# Designing a nanobody against DamX

Our target was the cell division protein DamX from Pseudomonas fluorescens.

Target sequence: MTVAKAAGGSWYAGQPTGNYVVQILGTSSESAAQNFVKEQGGEYRYFKKVLNGKPLYVITYGNFANRDAAVSAIKALPAKVQAGKPWPRTVASVQQELATTR

Starting nanobody, numbered sequentially rather than by an antibody scheme: QVKLEESGGGSVQAGGSLRLSCAASGHISDFQGWGWFRQVPGKEREGVARISGFDDYTWYADSVRDRFTISQDNAKNTVYLQMNSLKLEDTAIYYCTLEPLYTLEYGEGYEVWGQGTQVTVSS

Backbone model:
Amino acid sequence: MTVAKAAGGSWYAGQPTGNYVVQILGTSSESAAQNFVKEQGGEYRYFKKVLNGKPLYVITYGNFANRDAAVSAIKALPAKVQAGKPWPRTVASVQQELATTR
Amino acid sequence: QVKLEESGGGSVQAGGSLRLSCAASGHISDFQGWGWFRQVPGKEREGVARISGFDDYTWYADSVRDRFTISQDNAKNTVYLQMNSLKLEDTAIYYCTLEPLYTLEYGEGYEVWGQGTQVTVSS
């Protein structure tokens, strides 16, 4: 089983597997993901996965020690970001998703 | 497209048990978790239980606390609701749903809902 490849996933591979990130939004456009991360600033990152043979770029926020910290961070996000109903997820789940993409 | 199909509903006497199943087919890899909702005719849908696809988190409405258990089998793309100690007020149409990853293209994403399965509890 290969770990997440360095391009597009290297930051996530280096984080504790039990930590949490907040899943914000996805997009089929890498330039849209880059613009979102640039305009929001701070702790936003994205990774690429392949869904139904096409790229999907998933934007995440933060790096939290546990689920409660991630949930609390969602409540502090701007209202326009909260409207997308952000979802806490483990770093392990991101790593697993990247590793299973072909 | 994702398609949801609920099963396992029916009639049962109060105090009895039922197990609901909901199977997803099609393209489901971009969803974040599962939910069960119920609706009594003439009232709004209410959430019953939720389960995350990314960790072991579960949530239950207070009205079903300690009586209902949500579980998932992602190898089968299936979510379950075990309903024990059923009460008359549990009578409703039960719906499963997938919680989508929202996209910039759609903004607020669409929710995927099944057709529902009737649960009727009698005294």
């Amino acid at each position: 089983m290969t770990v997440a490849k360095a391009a597009g996933g290297s930051w996530y591979a280096g984080q504790p597997t039990g930590n949490y990130v907040v899943q914000i939004l996805g997009t089929s456009s890498e330039s849209a993901a880059q613009n979102f991360v640039k305009e929001q600033g701070g702790e936003y990152r994205y990774f690429k996965k392949v869904l139904n043979g096409k790229p999907l770029y998933v934007i995440t926020y933060g790096n939290f020690a546990n689920r409660d910290a991630a949930v609390s961070a969602i409540k502090a996000l701007p209202a326009k970001v909260q409207a997308g109903k952000p979802w806490p997820r483990t770093v392990a789940s991101v790593q697993q998703e990247l590793a299973t993409t072909r | 497209q994702v398609k949801l199909e609920e099963s396992g509903g029916g009639s049962v006497q109060a105090g009895g048990s039922l197990r609901l199943s909901c199977a997803a087919s099609g393209h489901i890899s971009d969803f974040q978790g599962w939910g069960w909702f119920r609706q009594v005719p003439g009232k709004e849908r209410e959430g019953v239980a939720r389960i995350s696809g990314f960790d072991d988190y579960t949530w239950y409405a207070d009205s079903v606390r300690d009586r209902f258990t949500i579980s998932q089998d992602n190898a089968k793309n299936t979510v379950y609701l075990q309903m024990n100690s059923l009460k008359l007020e549990d009578t409703a149409i039960y719906y499963c749903t997938l919680e989508p990853l929202y996209t910039l293209e759609y903004g607020e994403g669409y929710e995927v809902w099944g057709q529902g399965t009737q649960v009727t509890v009698s005294s």

All structures and binding effects here are model predictions, and experiments might tell a different story.

## 1. Nanobody positions 32, 52 and 105

We began with lysine in place of both Gln32 and Ser52, and leucine in place of Glu105. Modelled with the target, this candidate was seemingly a far weaker binder than its parent, the starting design, which we kept.

The model could not place it reliably, so consider what the old side chains did. Gln32, in CDR1, hydrogen-bonded to the target's Gln23 and rested against its Trp87. Ser52, in CDR2, hydrogen-bonded to that same tryptophan, and Glu105, in CDR3, to the target's Thr27 and Ser28. Leucine has no polar group to offer, and the long lysines may have fitted poorly, but we cannot separate these effects.

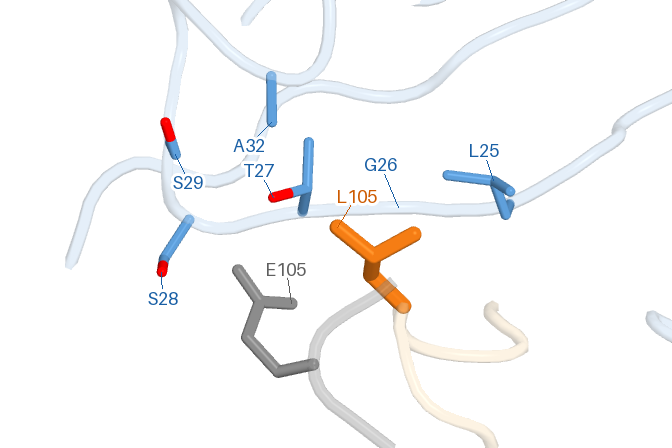
Leucine in place of Glu105 near the target's Thr27 and Ser28, with the old side chain gray, the new one orange and target residues blue. These views use one predicted model apiece and draw its polar contacts as dashes; only those that persist from model to model count as bonds in the text.

## 2. Nanobody positions 52, 99 and 101

Next came threonine in place of Ser52, tryptophan in place of Glu99 and asparagine in place of Leu101. Predicted binding was much worse than the parent's, with no dependable pose.

In CDR3, Glu99 had lain against the target's Trp87, and Leu101 across its strand residues Gln23, Leu25 and Gly26. Asparagine is a polar substitute for that greasy contact, while the larger side chains at 52 and 99 may have crowded Trp87.

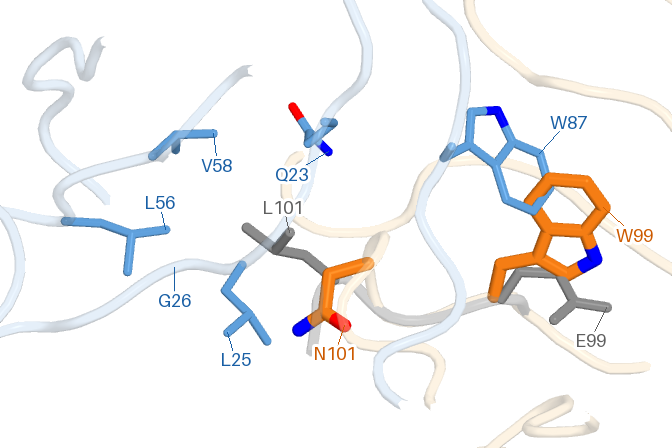
Asparagine in place of Leu101 and tryptophan in place of Glu99, overlaid on the parent's pose near the target's Gln23, Leu25 and Trp87.

## 3. Nanobody positions 29 and 101

With tryptophan in place of Ser29 and glutamate in place of Leu101, the computed verdict was sharply reduced binding.

Ser29, in CDR1, had only grazed the target's Leu51, whereas Leu101 had covered part of a strand. Putting a charge against the target's Leu25 could be costly, since a carboxylate gives up water reluctantly. With no trustworthy arrangement to inspect, though, we cannot clear the tryptophan.

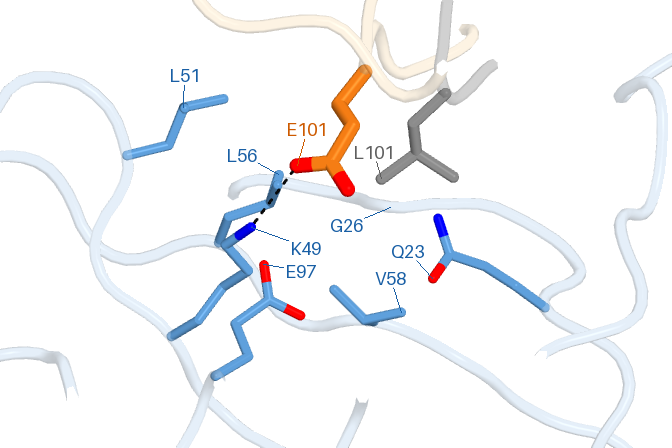
Glutamate in place of Leu101, with the target's Gln23, Gly26, Leu56 and Val58.

## 4. Nanobody positions 32, 105 and 108

Here we had arginine in place of Gln32, aspartate in place of Glu105 and glycine in place of Glu108. In the model, this looked a much weaker binder, and its position on DamX was uncertain.

Glu108, in CDR3, had no lasting contact to lose. Arginine may have been too long to reproduce the bond from Gln32 to the target's Gln23, and aspartate too short to reach the target's Thr27 and Ser28.

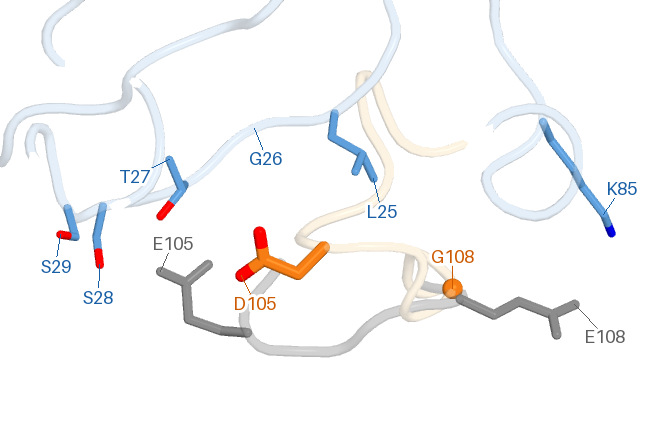
Aspartate in place of Glu105 and glycine in place of Glu108, overlaid on the parent's pose with the target's Thr27, Ser28 and Lys85.

## 5. Nanobody positions 99, 101 and 105

Now take three conservative replacements: glutamine in place of Glu99, isoleucine in place of Leu101 and aspartate in place of Glu105. Binding was predicted to be worse than the parent's, which therefore stayed.

This time there was a pose to read. Gln99 still leaned on the target's Trp87. Ile101 kept the target's Gln23 and Leu25, exchanging Gly26 for Val58. Asp105, however, made no sustained contact, and the hydrogen bonds to the target's Thr27 and Ser28 were gone. The charge was the same but the side chain was one carbon shorter, which suggests that reach mattered, although the other replacements may have contributed.

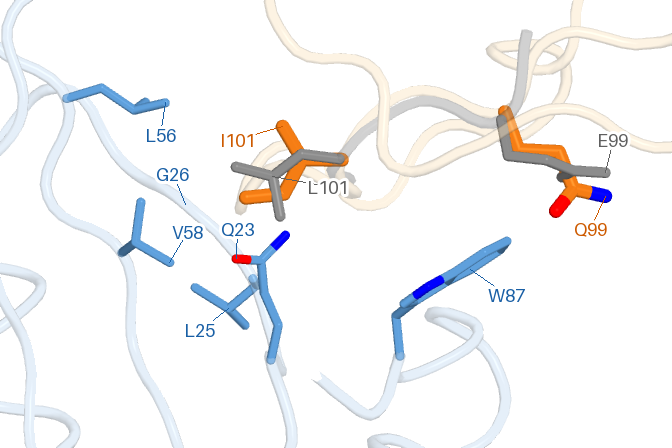
Isoleucine in place of Leu101 and glutamine in place of Glu99, near the target's Leu25, Val58 and Trp87.

## 6. Nanobody positions 29 and 57

For tryptophan in place of Ser29 with glycine in place of Tyr57, the model's verdict was reduced binding.

Despite its size, Trp29 found no stable partner. Glycine removed the CDR2 ring that had rested on the target's Arg67, a helix residue. Elsewhere, the nanobody's Asp55 lost its hydrogen bond to the target's Tyr20, Phe54 left the target's Ser93, and His27 stopped packing on the target's Asn52. Glu105 gained packing on the target's Ser28, but apparently that could not offset a looser CDR2.

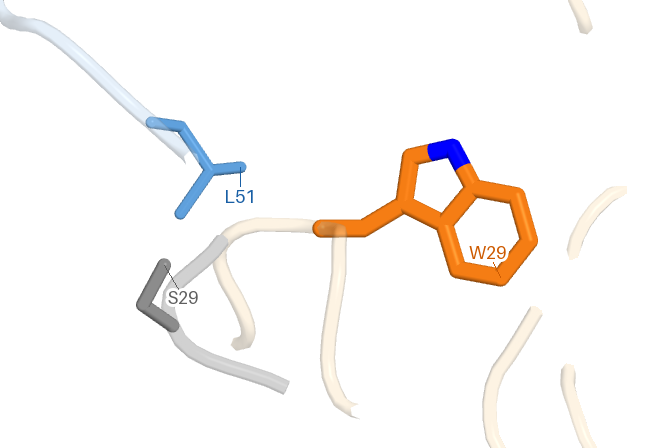
Tryptophan in place of Ser29 near the target's Leu51, with the parent overlaid on the new pose.

## 7. Nanobody positions 50 and 55

This candidate carried tyrosine in place of Arg50 and proline in place of Asp55, both in CDR2. It appeared a far weaker binder when modelled, with no convincing docking.

Arg50 had packed against the target's Trp87. Asp55 had formed a salt bridge with the target's Arg67 and a hydrogen bond to its Tyr20. Proline's side chain can make neither, and it restricts the backbone, so either lost chemistry or altered loop shape could be involved.

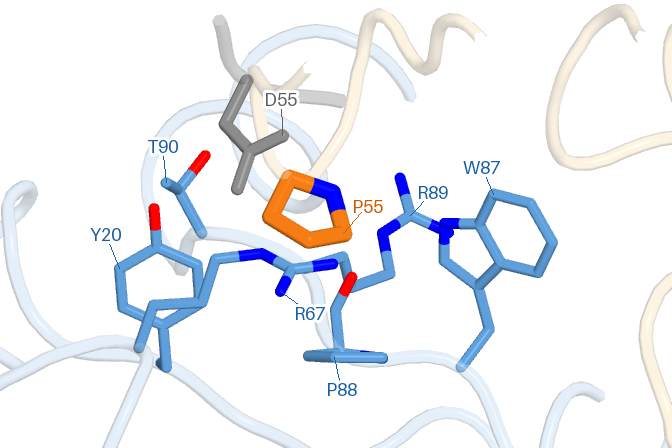
Proline in place of Asp55, overlaid on the parent's pose near the target's Tyr20, Arg67 and Thr90.

## 8. Nanobody positions 102 and 104

After leucine in place of Tyr102 and valine in place of Leu104, expected binding fell far below the parent's.

Both original CDR3 residues had hydrogen-bonded, backbone to backbone, with the target's Gly26, much as neighbouring strands do. Tyr102 had also touched the target's Gly84 and Lys85, and Leu104 its Leu25 and Thr27. Both replacements could in principle keep the backbone bonds, and without a reliable pose the contacts do not explain the drop.

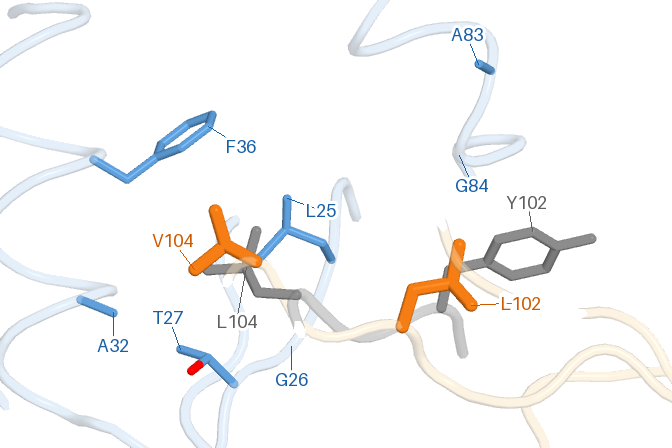
Leucine in place of Tyr102 and valine in place of Leu104, with the target's Leu25, Gly26, Thr27 and Gly84.

## 9. Nanobody positions 50, 55 and 104

Then came methionine in place of Arg50, asparagine in place of Asp55 and serine in place of Leu104. The predicted verdict was greatly reduced binding, and the complex was poorly defined.

Methionine removed a positive charge beside the target's Trp87, asparagine could not form the salt bridge to its Arg67, and serine offered little to cover its Leu25. We cannot say which of these mattered.

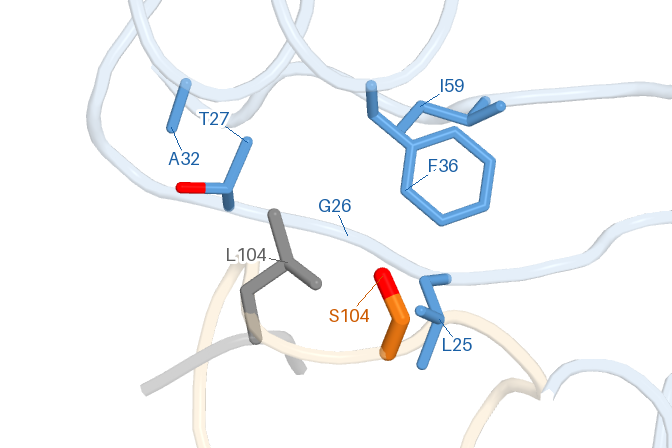
Serine in place of Leu104, overlaid on the parent's pose near the target's Leu25, Gly26 and Thr27.

## 10. Nanobody positions 32 and 52

With histidine in place of Gln32 and arginine in place of Ser52, the modelled nanobody seemed a much weaker binder, and no placement was credible.

Both original residues had touched the target's Trp87. A rigid ring may not reproduce glutamine's hydrogen-bond geometry, and arginine needs far more room than serine. Notice, though, that neither position was ever changed alone.

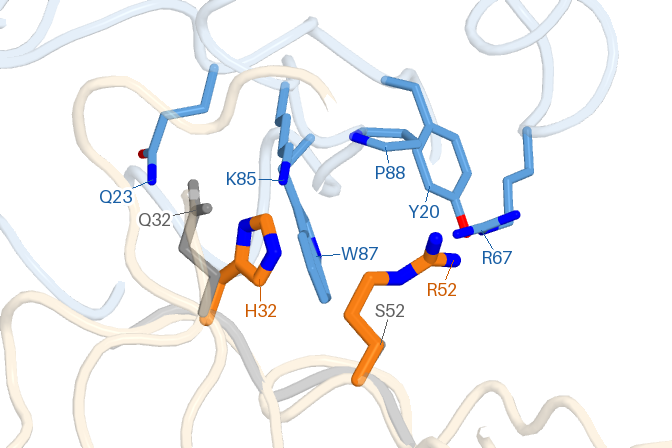
Histidine in place of Gln32 and arginine in place of Ser52, overlaid on the parent's pose around the target's Gln23 and Trp87.

## 11. Nanobody positions 33, 107 and 108

Consider valine in place of Gly33, asparagine in place of Gly107 and threonine in place of Glu108. Computed binding was on par with the parent's, and the replacements were not carried forward.

In CDR1, Val33 packed on the target's Trp87, which glycine had only brushed. Positions 107 and 108 still had no regular partner. The nanobody's Tyr57, Leu101 and Glu105 gained packing on the target's Trp87, Val58 and Ser28, respectively. But Glu99 came off Trp87, and His27 lost its hydrogen bond to the target's Asn52. The gains and losses may simply have cancelled.

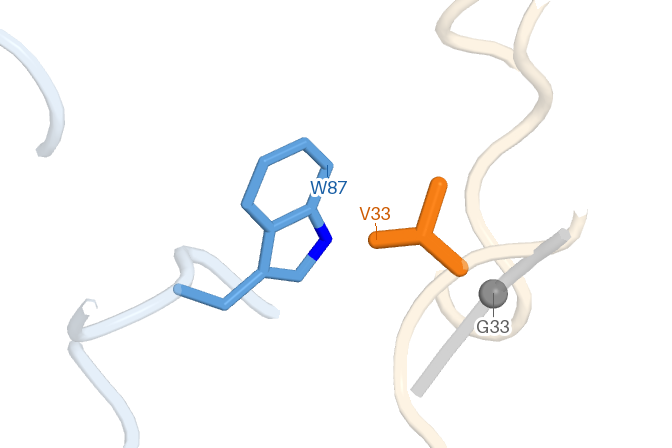
Valine in place of Gly33 beside the target's Trp87.

## 12. Nanobody positions 50, 57 and 103

On tyrosine in place of Arg50, threonine in place of Tyr57 and glutamate in place of Thr103, the model's verdict was heavily reduced binding.

It settled on no clear pose. Tyrosine may have sat badly beside the target's Trp87, and threonine lacked the broad ring that had met its Arg67. In CDR3, glutamate brought a charge to where Thr103 had lain close against the target's Gly26. Any of these could have contributed.

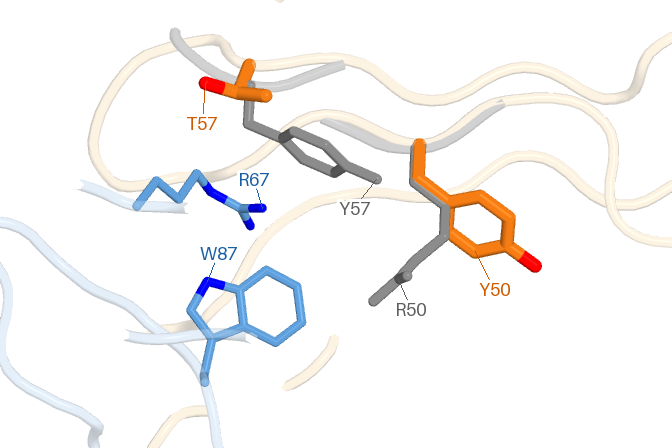
Tyrosine in place of Arg50 and threonine in place of Tyr57, overlaid on the parent's pose with the target's Arg67 and Trp87.

## 13. Nanobody positions 50 and 54

The next candidate had lysine in place of Arg50 and tryptophan in place of Phe54. Modelled in the complex, it was seemingly a stronger binder, and it became the new parent.

Lys50 kept the positive charge but no longer held contact with the target's Trp87. In CDR2, Phe54 had packed on the target's Trp87, Arg89 and Ser93, with a backbone hydrogen bond to Thr90. Trp54 packed on Arg89 and Glu97 instead, and added backbone-to-backbone bonding with Thr90. The nanobody's Tyr102 also reached the target's Leu25, while His27 let go of the target's Asn52.

A broad aromatic ring suits an arginine's flat face, and the backbone pairing may have steadied the loop. Still, the two replacements came together, so neither gets sole credit.

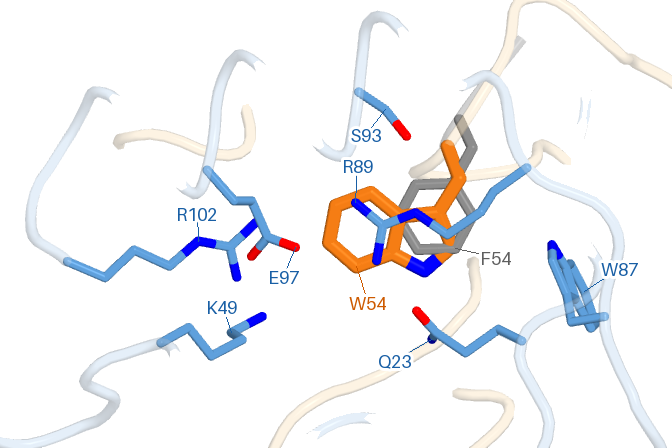
Tryptophan in place of Phe54, with the target's Trp87, Arg89, Ser93 and Glu97.

## 14. Nanobody positions 30 and 101

With threonine in place of Asp30 and proline in place of Leu101, predicted binding was far worse than that of the new parent, which we retained.

In that parent, Asp30 of CDR1 formed a salt bridge with the target's Lys49 and touched its Leu56, though it also sat near the like-charged Glu97. Threonine would relieve that repulsion but sacrifice the bridge. Proline would shrink the contact with the target's Gln23 and Leu25 and might distort CDR3. The pose was too uncertain to check either idea.

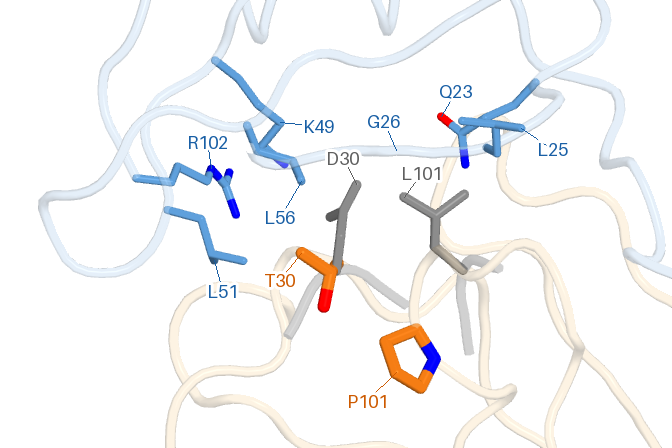
Threonine in place of Asp30 and proline in place of Leu101, near the target's Gln23, Leu25, Lys49 and Leu56.

## 15. Nanobody positions 54, 102 and 104

Now we had tyrosine in place of Trp54, arginine in place of Tyr102 and proline in place of Leu104. The computed verdict was improved binding, and all three passed into the next parent.

Tyr54 gave up the target's Glu97 and the backbone bonds to Thr90. It kept Arg89, packed on Trp87 and Gln23, and hydrogen-bonded to Gln23, as a ring with a hydroxyl can. Arg102 lost the target's Leu25 but preserved the contact with Gly84 and the backbone bond to Gly26. Pro104, lacking a backbone NH, lost its own bond to Gly26 and its packing on Leu25 and Thr27.

Elsewhere, the nanobody's Asp55 left the target's Tyr20 and packed on Thr90, Glu99 gained the target's Lys85, and Leu101 gained its Val58. Ser52 lost its bond to the target's Trp87. So neither that bond nor Leu104 was indispensable here. Tyr54 is a plausible source of the gain, but no candidate isolated it.

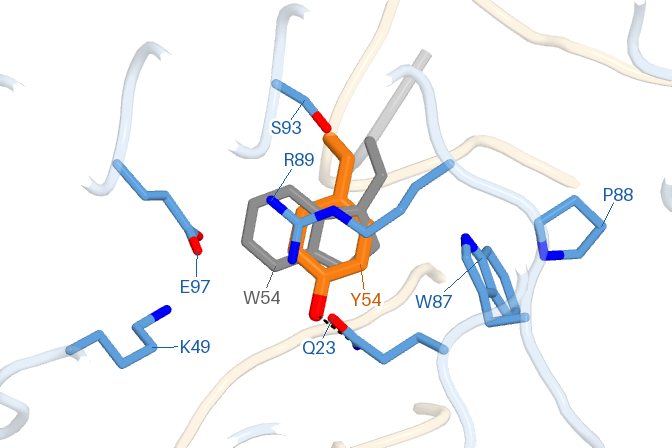
Tyrosine in place of Trp54, among the target's Gln23, Trp87 and Arg89.

## 16. Nanobody positions 33 and 51

This candidate put arginine in place of Gly33 and threonine in place of Ile51. It was modelled as a far weaker binder, without an assured pose, and the parent stood.

Both original residues had only skimmed the target's Trp87. Valine had been tolerated at 33, so perhaps arginine was too long or too polar. Threonine might also have disturbed the nanobody's own packing at the base of CDR2.

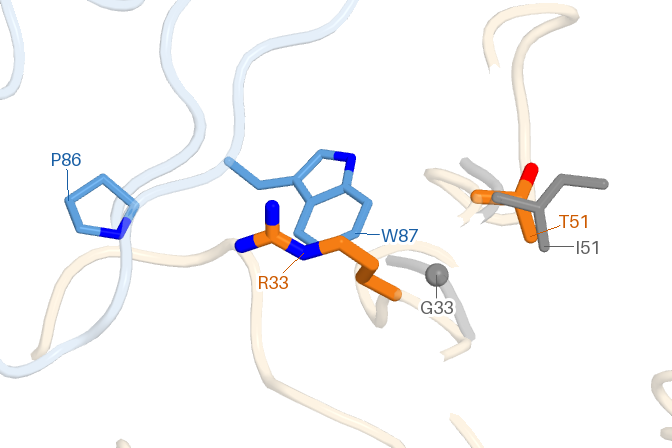
Arginine in place of Gly33 and threonine in place of Ile51, overlaid on the parent's pose near the target's Pro86 and Trp87.

## What the predictions favor against DamX

The best design overall was candidate 15, carrying Lys50, Tyr54, Arg102 and Pro104. It was predicted to bind better than the start, with moderate confidence in its interface.

Final sequence: QVKLEESGGGSVQAGGSLRLSCAASGHISDFQGWGWFRQVPGKEREGVAKISGYDDYTWYADSVRDRFTISQDNAKNTVYLQMNSLKLEDTAIYYCTLEPLRTPEYGEGYEVWGQGTQVTVSS

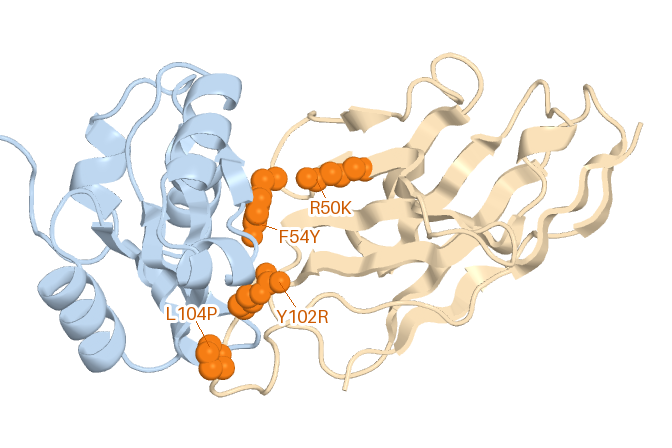
The final complex, with the target pale blue, the nanobody pale orange and side chains that differ from the start shown as orange spheres.

So what did this target want? The predictions favored engaging its Gln23 and Trp87 together, through glutamine at nanobody position 32 and an aromatic ring at 54, best of those tried as a tyrosine that also met the target's Arg89. Along the target's strand, they favored hydrophobic Leu101 over Leu25 and Val58, a backbone bond from position 102 to Gly26, compact Thr103 beside it, and Glu105 long enough to reach Thr27.

Around that centre, the nanobody's Tyr57 rested on the target's Arg67, and Glu99 on its Lys85 and Trp87. The nanobody's Asp30 and Glu111 formed salt bridges with the target's Lys49 and Lys85, respectively, and both improved candidates kept a positive residue at 50.

The predictions argued against long, charged side chains at 32, 33 and 52, polar residues or proline at 101, shortening Glu105, and removing the ring at 57. Every replacement was made alongside others, so these preferences remain inferences.